# An antibody Fv against a Roadblock/LAMTOR2 domain protein

The binder covers the last helix and C-terminal tail of a Roadblock/LAMTOR2 domain-containing protein from Verrucomicrobiota, along with neighboring loops and part of another helix. This surface mixes charged side chains with nonpolar patches. All structures and binding outcomes here are computed, and none has been checked by experiment.

Target sequence: MRTPLQVALDTDEKLDAKGVVALVNKIPGVKACSILFGDGLSLAGGLPAELDTDGICAMAPSLIQRVENHLVDTKLGLLRGMTLSCMKGAITFYMHENLCLAALHGDLDLPGETRDKLSRVVHELSRKYSHPV

Starting Fv: VH: EVQLVQSGAEVKKPGSSVKVSCKASGYTFTDNASNWVRQAPGQGLEWMGEIDTYYDETFYAQKFQGRVTITADKSTSTAYMELSSLRSEDTAVYYCARLGIILVLGERRFYWGQGTTVTVSS VL: DIQMTQSPSSLSASVGDRVTITCRISENDDDPFAWYQQKPGKAPKLLIYATNRLEDGVPSRFSGSGSGTDFTLTISSLQPEDFATYYCQHWDDDVVTFGQGTKLEIK

Backbone model:
């Protein structure tokens, strides 16, 4: 029986964070991904070095947490993701607990199915890497 | 301050069931996992299972499959663990553990309840 | 069957000592480890998650390391409040397993 993470990525392979990155990178529209802890340190993957994204990826988890703090009093519920749309591409961040996935993609939005998939992936990795029990 | 408060101690007869509750107070705990761990007297920790309230999924340790039911009520921020067909070796302290969000600090912390003693005796 | 052994089962040490506690598993696919501290009559307290990451509010004298089949918790300079039982934890897909525990006594 597949785990929820294996279902989300449509695989029978047992997945660690590196295996997750490899499969996420194959999703149409995703150019690269990185998985980070809440303090910005890398767990797996990475974005292309020539884009010089280290600064935004290091800052993104704290920025997302600050935005989430202001959303808590709304009726919109918890933040699932945040897209920074730039002139030459976009980075979407998905965060759950203490893990953040950064997905580099083109100027088009990721499809709804892909957004749901990436949100689920972060959720399931967080069960393993963010809150053990 | 954030707390997980569990229901009180119980004394049960073999063959009966027990249902332990775990209520979050303080900050809002929304859509996160609740784990259940027990500890028999003088023994180590034993994981029983988990409920993921975001996706409404449950996971049980093989040892307890068929005897344990873990549920949650999102409206009251309360998780429940029910263990059936109790035996004397089920005598233990039962703990819940959940992730909490400390909004003022922007921090996330993992909390444990105070424990619920369940004694199974003839 | 995956076998997991925590060692030693108990030890005594003096304040200021460096203490190392080990968990070994028979096989591992790079799954993470966690470490917990438990004092008598109290719930466990998370020290280390994801093998080597320090939980917020835990003193920096605690550290975790390891890969493959061997994982360690280290206390670099033992303090009187570190008297407790320590447990490792391994997560294998949807299955959580705890070590048998290490009772640390302060001389």
């Amino acid at each position: 029986m597949r785990t929820p993470l294996q279902v989300a990525l449509d695989t029978d392979e047992k997945l660690d964070a590196k295996g997750v990155v490899a499969l996420v990178n194959k999703i149409p529209g995703v150019k690269a991904c990185s998985i980070l802890f809440g303090d910005g340190l890398s767990l797996a993957g990475g974005l292309p070095a020539e884009l010089d994204t280290d600064g935004i990826c290091a800052m993104a988890p704290s920025l997302i947490q600050r935005v989430e703090n202001h959303l808590v009093d709304t009726k919109l519920g918890l933040l699932r993701g945040m897209t920074l749309s730039c002139m030459k591409g976009a980075i979407t961040f998905y965060m759950h607990e203490n893990l953040c996935l950064a997905a580099l993609h083109g100027d088009l939005d990721l499809p709804g199915e892909t957004r749901d998939k990436l949100s689920r992936v972060v959720h399931e990795l967080s069960r393993k890497y963010s809150h053990p029990v | 301050e954030v707390q997980l408060v569990q229901s009180g101690a119980e004394v049960k007869k073999p063959g009966s069931s027990v249902k332990v509750s775990c209520k979050a107070s303080g900050y809002t705990f929304t859509d996160n996992a609740s784990n259940w761990v027990r500890q028999a007297p003088g023994q180590g920790l034993e994981w029983m299972g988990e409920i993921d309230t975001y996706y409404d999924e449950t996971f049980y340790a093989q040892k307890f499959q068929g005897r344990v039911t873990i549920t949650a009520d999102k409206s009251t921020s309360t998780a429940y663990m029910e263990l059936s067909s109790l035996r004397s070796e089920d005598t233990a302290v039962y703990y819940c553990a959940r992730l909490g969000i400390i909004l003022v600090l922007g921090e996330r912390r993992f909390y444990w309840g105070q424990g619920t003693t369940v004694t199974v005796s003839s | 069957d995956i076998q997991m052994t925590q060692s030693p089962s108990s030890l005594s040490a003096s304040v200021g000592d460096r203490v190392t506690i080990t968990c070994r598993i028979s096989e591992n696919d790079d799954d993470p480890f966690a470490w917990y501290q438990q004092k008598p009559g109290k719930a466990p307290k998370l020290l280390i998650y994801a093998t080597n990451r320090l939980e917020d509010g835990v003193p920096s004298r605690f550290s975790g390391s390891g890969s493959g089949t061997d994982f360690t918790l280290t206390i670099s300079s033992l303090q009187p409040e570190d008297f407790a039982t320590y447990y490792c934890q391994h997560w294998d897909d949807d299955v959580v397993t705890f070590g048998q525990g290490t009772k640390l006594e302060i001389k």

Binder residues are marked HC (heavy chain) or LC (light chain), and unmarked residues belong to the target. Numbering runs sequentially along each chain, without an antibody numbering scheme. Each candidate is compared with the parent, meaning the best design so far.

## HC N32Y

HC N32, in CDR-H1, only grazes E97 in a target loop. Against the parent, HC N32Y likely loses on binding by a wide margin.

The candidate yields no reliable bound structure. Losing so faint a contact hardly explains this, though the much larger ring may not fit here. The parent stays.

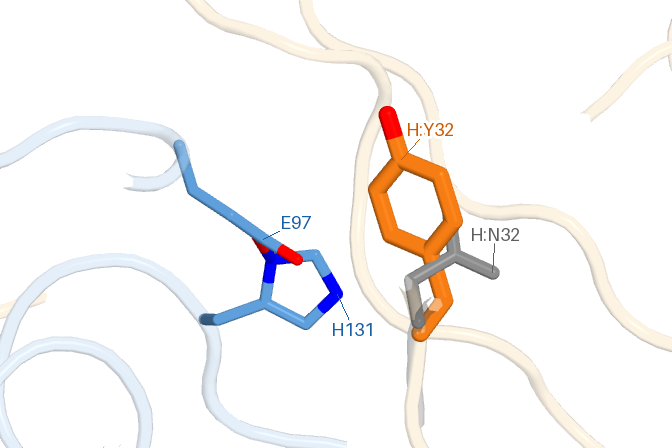
HC N32Y near target E97 and H131, with the old side chain gray, the new one orange and target residues blue. Dashes in these pictures mark polar contacts in a single prediction; the text follows the consensus of the predictions, so the two can differ.

## HC Y55T

HC Y55, in CDR-H2, lies against R120 and H123 on the target's last helix. It seems that HC Y55T, when placed in the parent, is strongly unfavorable to predicted binding.

The complex cannot be modelled with confidence. A short, branched threonine probably cannot cover the arginine and histidine as a broad ring does. The tyrosine is kept.

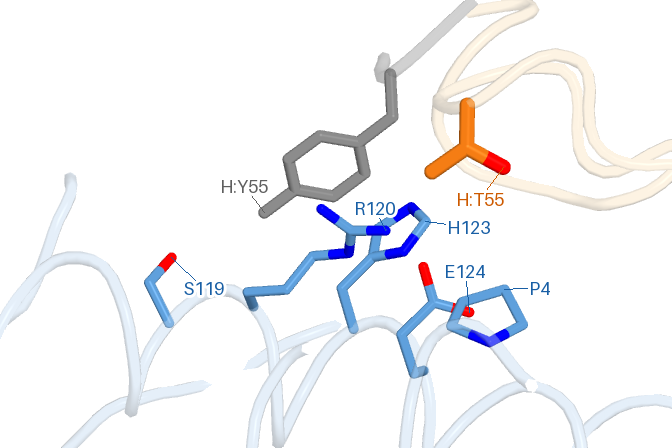
HC Y55T with target P4, S119, R120, H123 and E124.

## HC Y55H

Histidine now replaces the same tyrosine that rests on R120 and H123. HC Y55H behaves in the prediction as a severely compromised binder.

Again no dependable binding arrangement emerges, so a ring alone is not enough. Histidine is smaller and more polar, and may offer too little packing surface. The parent is unchanged.

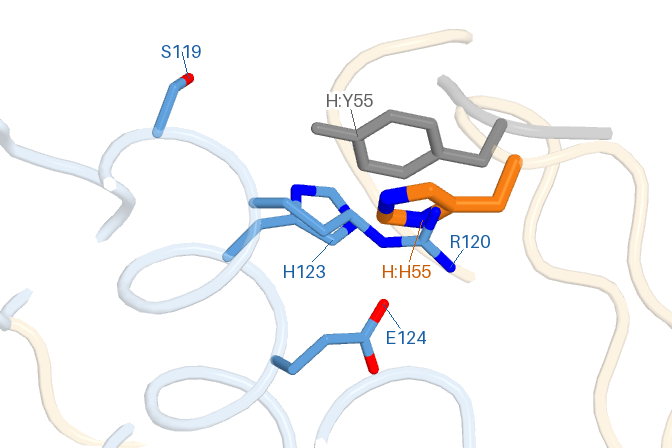
HC Y55H overlaid on the parent's pose, with target S119, R120, H123 and E124.

## HC V104L

HC V104, in CDR-H3, has no consistent contact with the target. If HC V104L is made, the binder is predicted to bind the target better.

The leucine packs against V72, while LC A50 loses contact with Y129. One extra carbon plausibly lets the side chain reach a nonpolar surface that valine misses. This candidate becomes the parent.

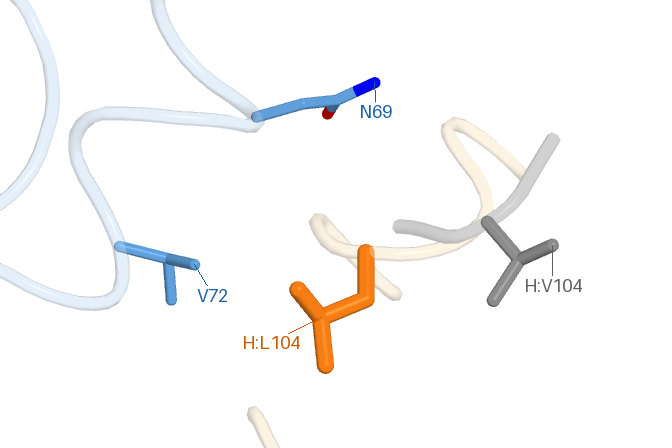
HC V104L with target N69 and V72.

## LC E55H

LC E55, in CDR-L2, makes no lasting contact with the target. With LC E55H, binding is expected to stay about level with the parent.

The histidine does not engage the target either, which may explain the tolerance. Elsewhere, HC D31 gains contact with L78 and HC R108 forms a salt bridge with E68, while HC R108 stops packing on N98 and LC Q89 on V133. The replacement is not carried forward.

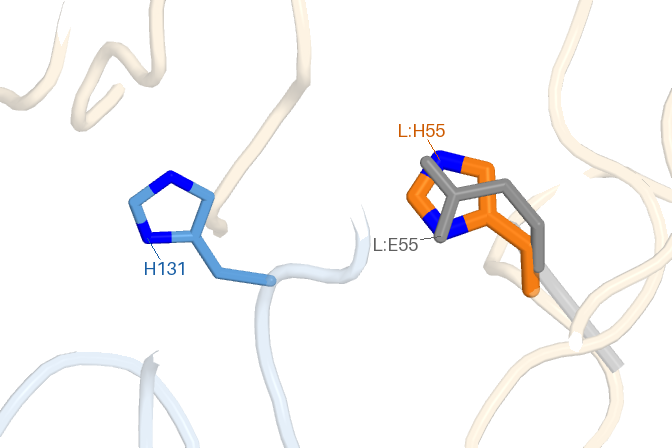
LC E55H with target H131.

## LC P32Y

LC P32, in CDR-L1, sits against K128 and Y129 at the end of the last helix. In silico, the affinity of LC P32Y declines sharply relative to the parent.

No trustworthy complex is obtained. Proline is compact and restrains the backbone, so tyrosine could both crowd the helix and loosen the binder's loop. The proline stays.

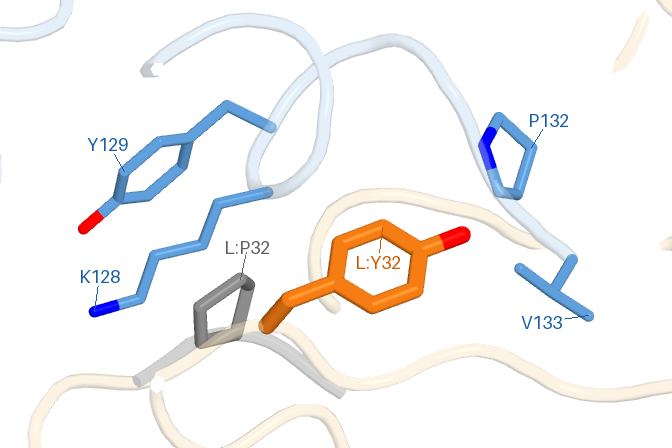
LC P32Y with target K128, Y129, P132 and V133.

## HC Y55W

Tryptophan takes the place of HC Y55, the ring over R120 and H123. Against the parent, HC Y55W likely loses on binding.

The indole keeps both packing contacts and adds a hydrogen bond to H123, but LC Q89 no longer packs on V133. The local contacts do not explain the decline. Taken with threonine and histidine, the result suggests that a large aromatic preserves the pose and that tyrosine's shape fits best. The parent stands.

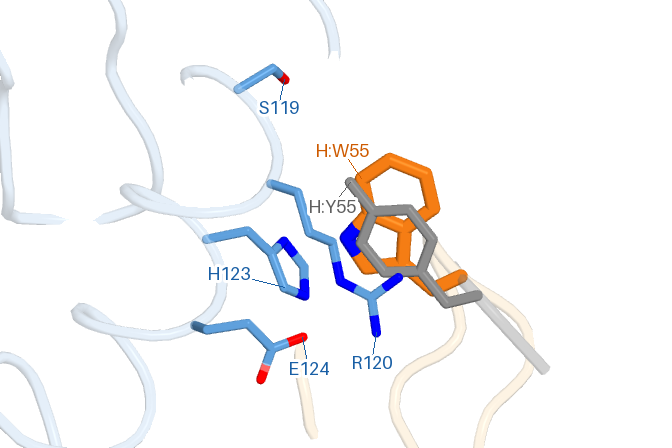
HC Y55W with target S119, R120, H123 and E124.

## HC L103G

HC L103, in CDR-H3, packs against E68, V72 and L78. It seems that HC L103G, when placed in the parent, is favorable to predicted binding.

The glycine merely brushes Q65, E68 and E97, but other residues find new partners. HC D31 makes a backbone hydrogen bond with H96, HC N32 hydrogen-bonds to E97, and HC L104 reaches G38. Packing of HC R108 on N98 and LC A50 on F37 is lost.

Less bulk and more backbone freedom probably let CDR-H3 settle differently, outweighing the leucine's own contacts. The new parent carries HC V104L and HC L103G.

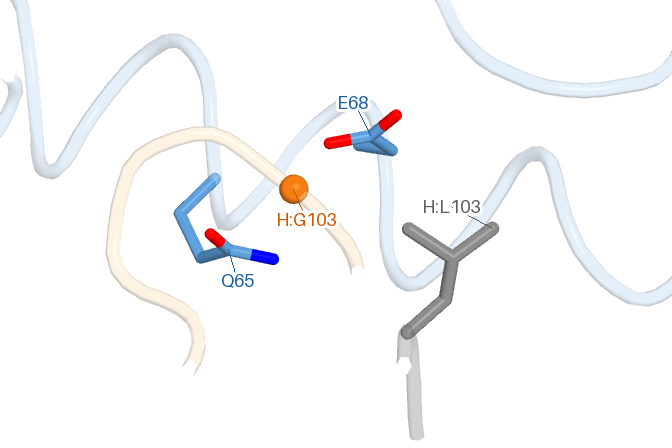
HC L103G with target Q65 and E68, with the old binder superimposed on the candidate's pose.

## HC F59S

HC F59, in CDR-H2, contacts both P4 and R127. HC F59S behaves as a compromised binder in the model.

Serine holds neither contact. HC F110 and LC Y36 gain packing on P132 as LC Y49 loses it, LC D29 trades its K14 salt bridge for packing, and LC D31 stops packing on K128. The likely cost is the missing nonpolar face against the proline and arginine. The phenylalanine is retained.

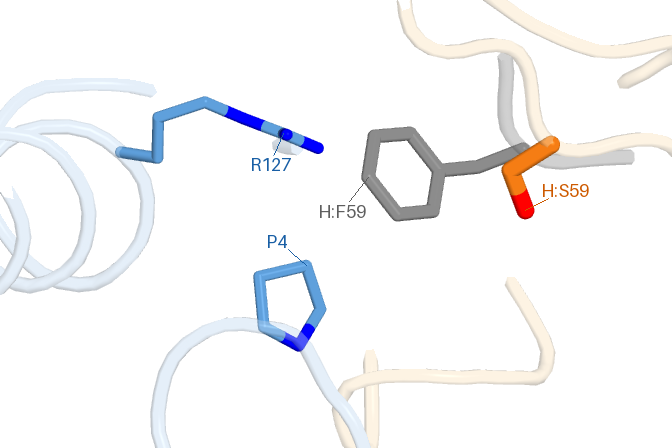
HC F59S with target P4 and R127.

## LC V96R

LC V96, in CDR-L3, lightly touches P132 and V133 at the tip of the target's tail. If LC V96R is made, the binder is expected to bind the target better.

The arginine packs on both residues and hydrogen-bonds to the backbone of R127, H131 and P132. Its reach and hydrogen-bond donors suit backbone carbonyls, which apparently outweighs the nearby positive charge of R127.

Farther off, HC I102 and HC G106 gain backbone hydrogen bonds with Q65, HC I102 packs on E68, and LC D30 stops packing on D16. LC V96R joins the parent.

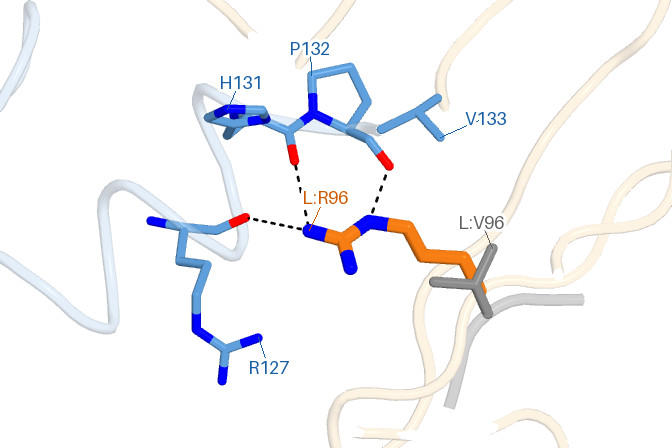
LC V96R with target R127, H131, P132 and V133.

## HC D31E

HC D31, in CDR-H1, makes only glancing contact with L78, H96 and H123. With HC D31E, binding is expected to remain roughly level with the parent.

The longer glutamate packs on L78, but an acidic side chain probably gains little from a leucine. The parent keeps its aspartate.

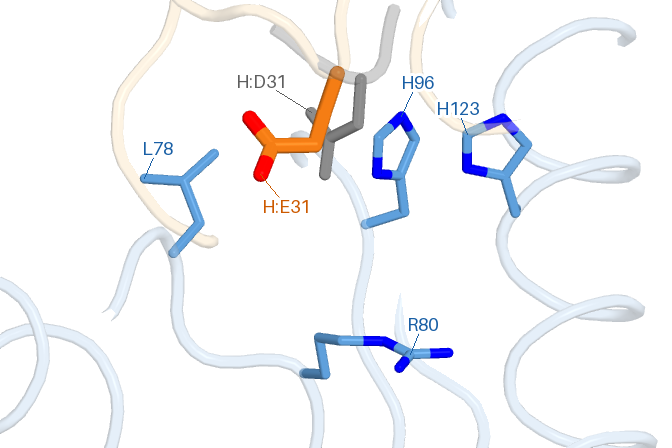
HC D31E with target L78, R80, H96 and H123.

## HC E57Q

HC E57, in CDR-H2, forms a salt bridge with R120 but also lies near the like-charged E124. In silico, the affinity of HC E57Q is on par with the parent.

Glutamine hydrogen-bonds to both residues, while LC D93 loses its salt bridge with K14. Giving up an attraction and relieving a repulsion may roughly cancel. The replacement is not adopted.

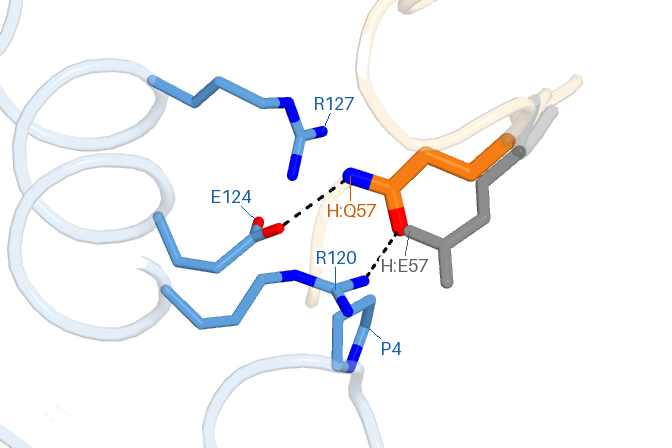
HC E57Q with target P4, R120, E124 and R127.

## HC R108M

HC R108, in CDR-H3, hydrogen-bonds to N98 and the backbone of S130. Against the parent, HC R108M likely loses on binding.

Methionine packs on N98 but makes neither bond. Backbone hydrogen bonds between HC A33 and H131 and between HC I102 and Q65 also disappear, as does HC I102's packing on E68. The arginine's polar tip probably helps anchor the loop, and it is kept.

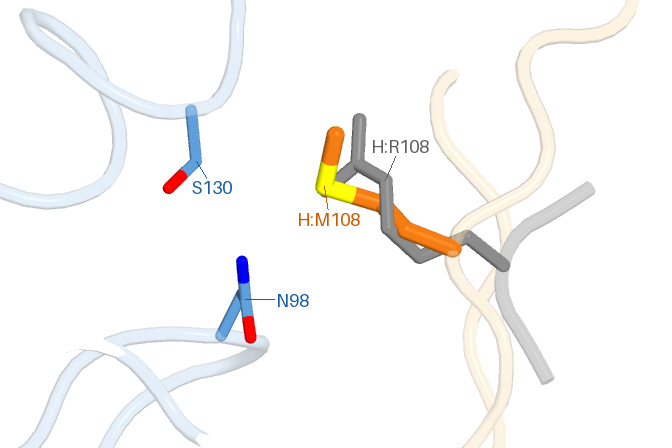
HC R108M with target N98 and S130.

## HC D31A

Alanine replaces HC D31, which skims L78, H96 and H123. It seems that HC D31A, when placed in the parent, is inconsequential for predicted binding.

Alanine has no persistent target contact. Since lengthening and trimming the side chain both make little difference, it probably contributes little. The parent stays.

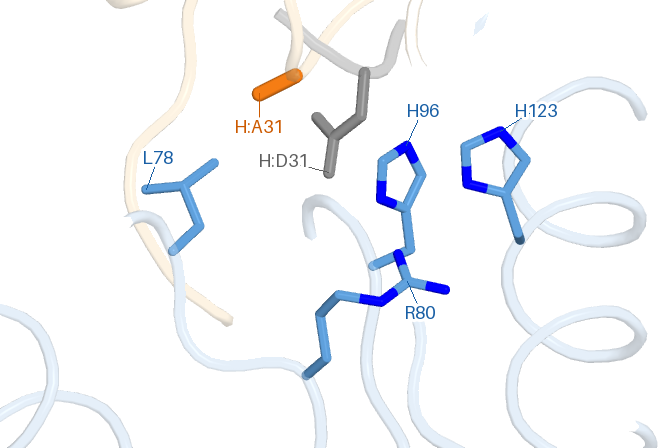
HC D31A with target L78, R80, H96 and H123.

## The best design

The best design combines HC L103G, HC V104L and LC V96R. Its interface is modelled with confidence, and its predicted binding is far better than that of the starting Fv.

Final Fv: VH: EVQLVQSGAEVKKPGSSVKVSCKASGYTFTDNASNWVRQAPGQGLEWMGEIDTYYDETFYAQKFQGRVTITADKSTSTAYMELSSLRSEDTAVYYCARLGIIGLLGERRFYWGQGTTVTVSS VL: DIQMTQSPSSLSASVGDRVTITCRISENDDDPFAWYQQKPGKAPKLLIYATNRLEDGVPSRFSGSGSGTDFTLTISSLQPEDFATYYCQHWDDDVRTFGQGTKLEIK

In this complex HC L104 no longer rests on V72. It nestles among P61, I64, M95, N98, L99 and C100, while the surrounding CDR-H3 backbone hydrogen-bonds with Q65.

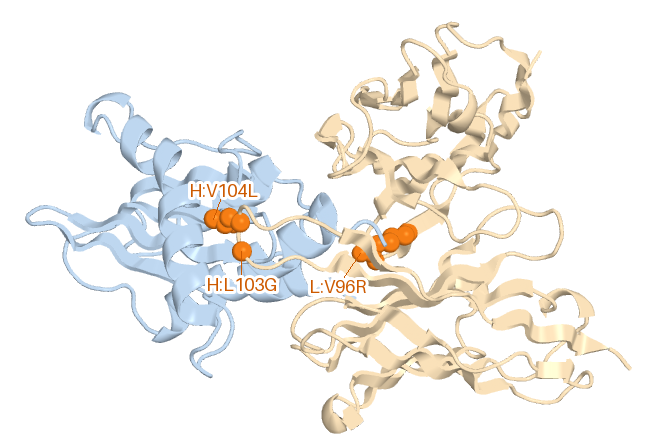
The whole final complex, with the target pale blue, the binder pale orange and side chains that differ from the start as orange spheres.

## What this target wants from a binder

The predictions favor a close hold on the tail, from S130 to V133. Arginines at LC 96 and HC 108 bond to its backbone, while nonpolar and aromatic residues surround P132 and V133. Along the last helix, they favor tyrosine at HC 55 over R120 and H123, phenylalanine at HC 59 between P4 and R127, and compact proline at LC 32. In CDR-H3, they favor flexible glycine at HC 103 beside a hydrophobic leucine at HC 104.

Acidic binder residues pair with K14, R127 and K128, although these pairings are not tested directly. HC 31, HC 57 and LC 55 tolerate the replacements tried. The predictions argue against tyrosine at HC 32 or LC 32, smaller or larger substitutes for HC Y55, a small polar residue at HC 59, and removing the hydrogen-bond donors at HC 108.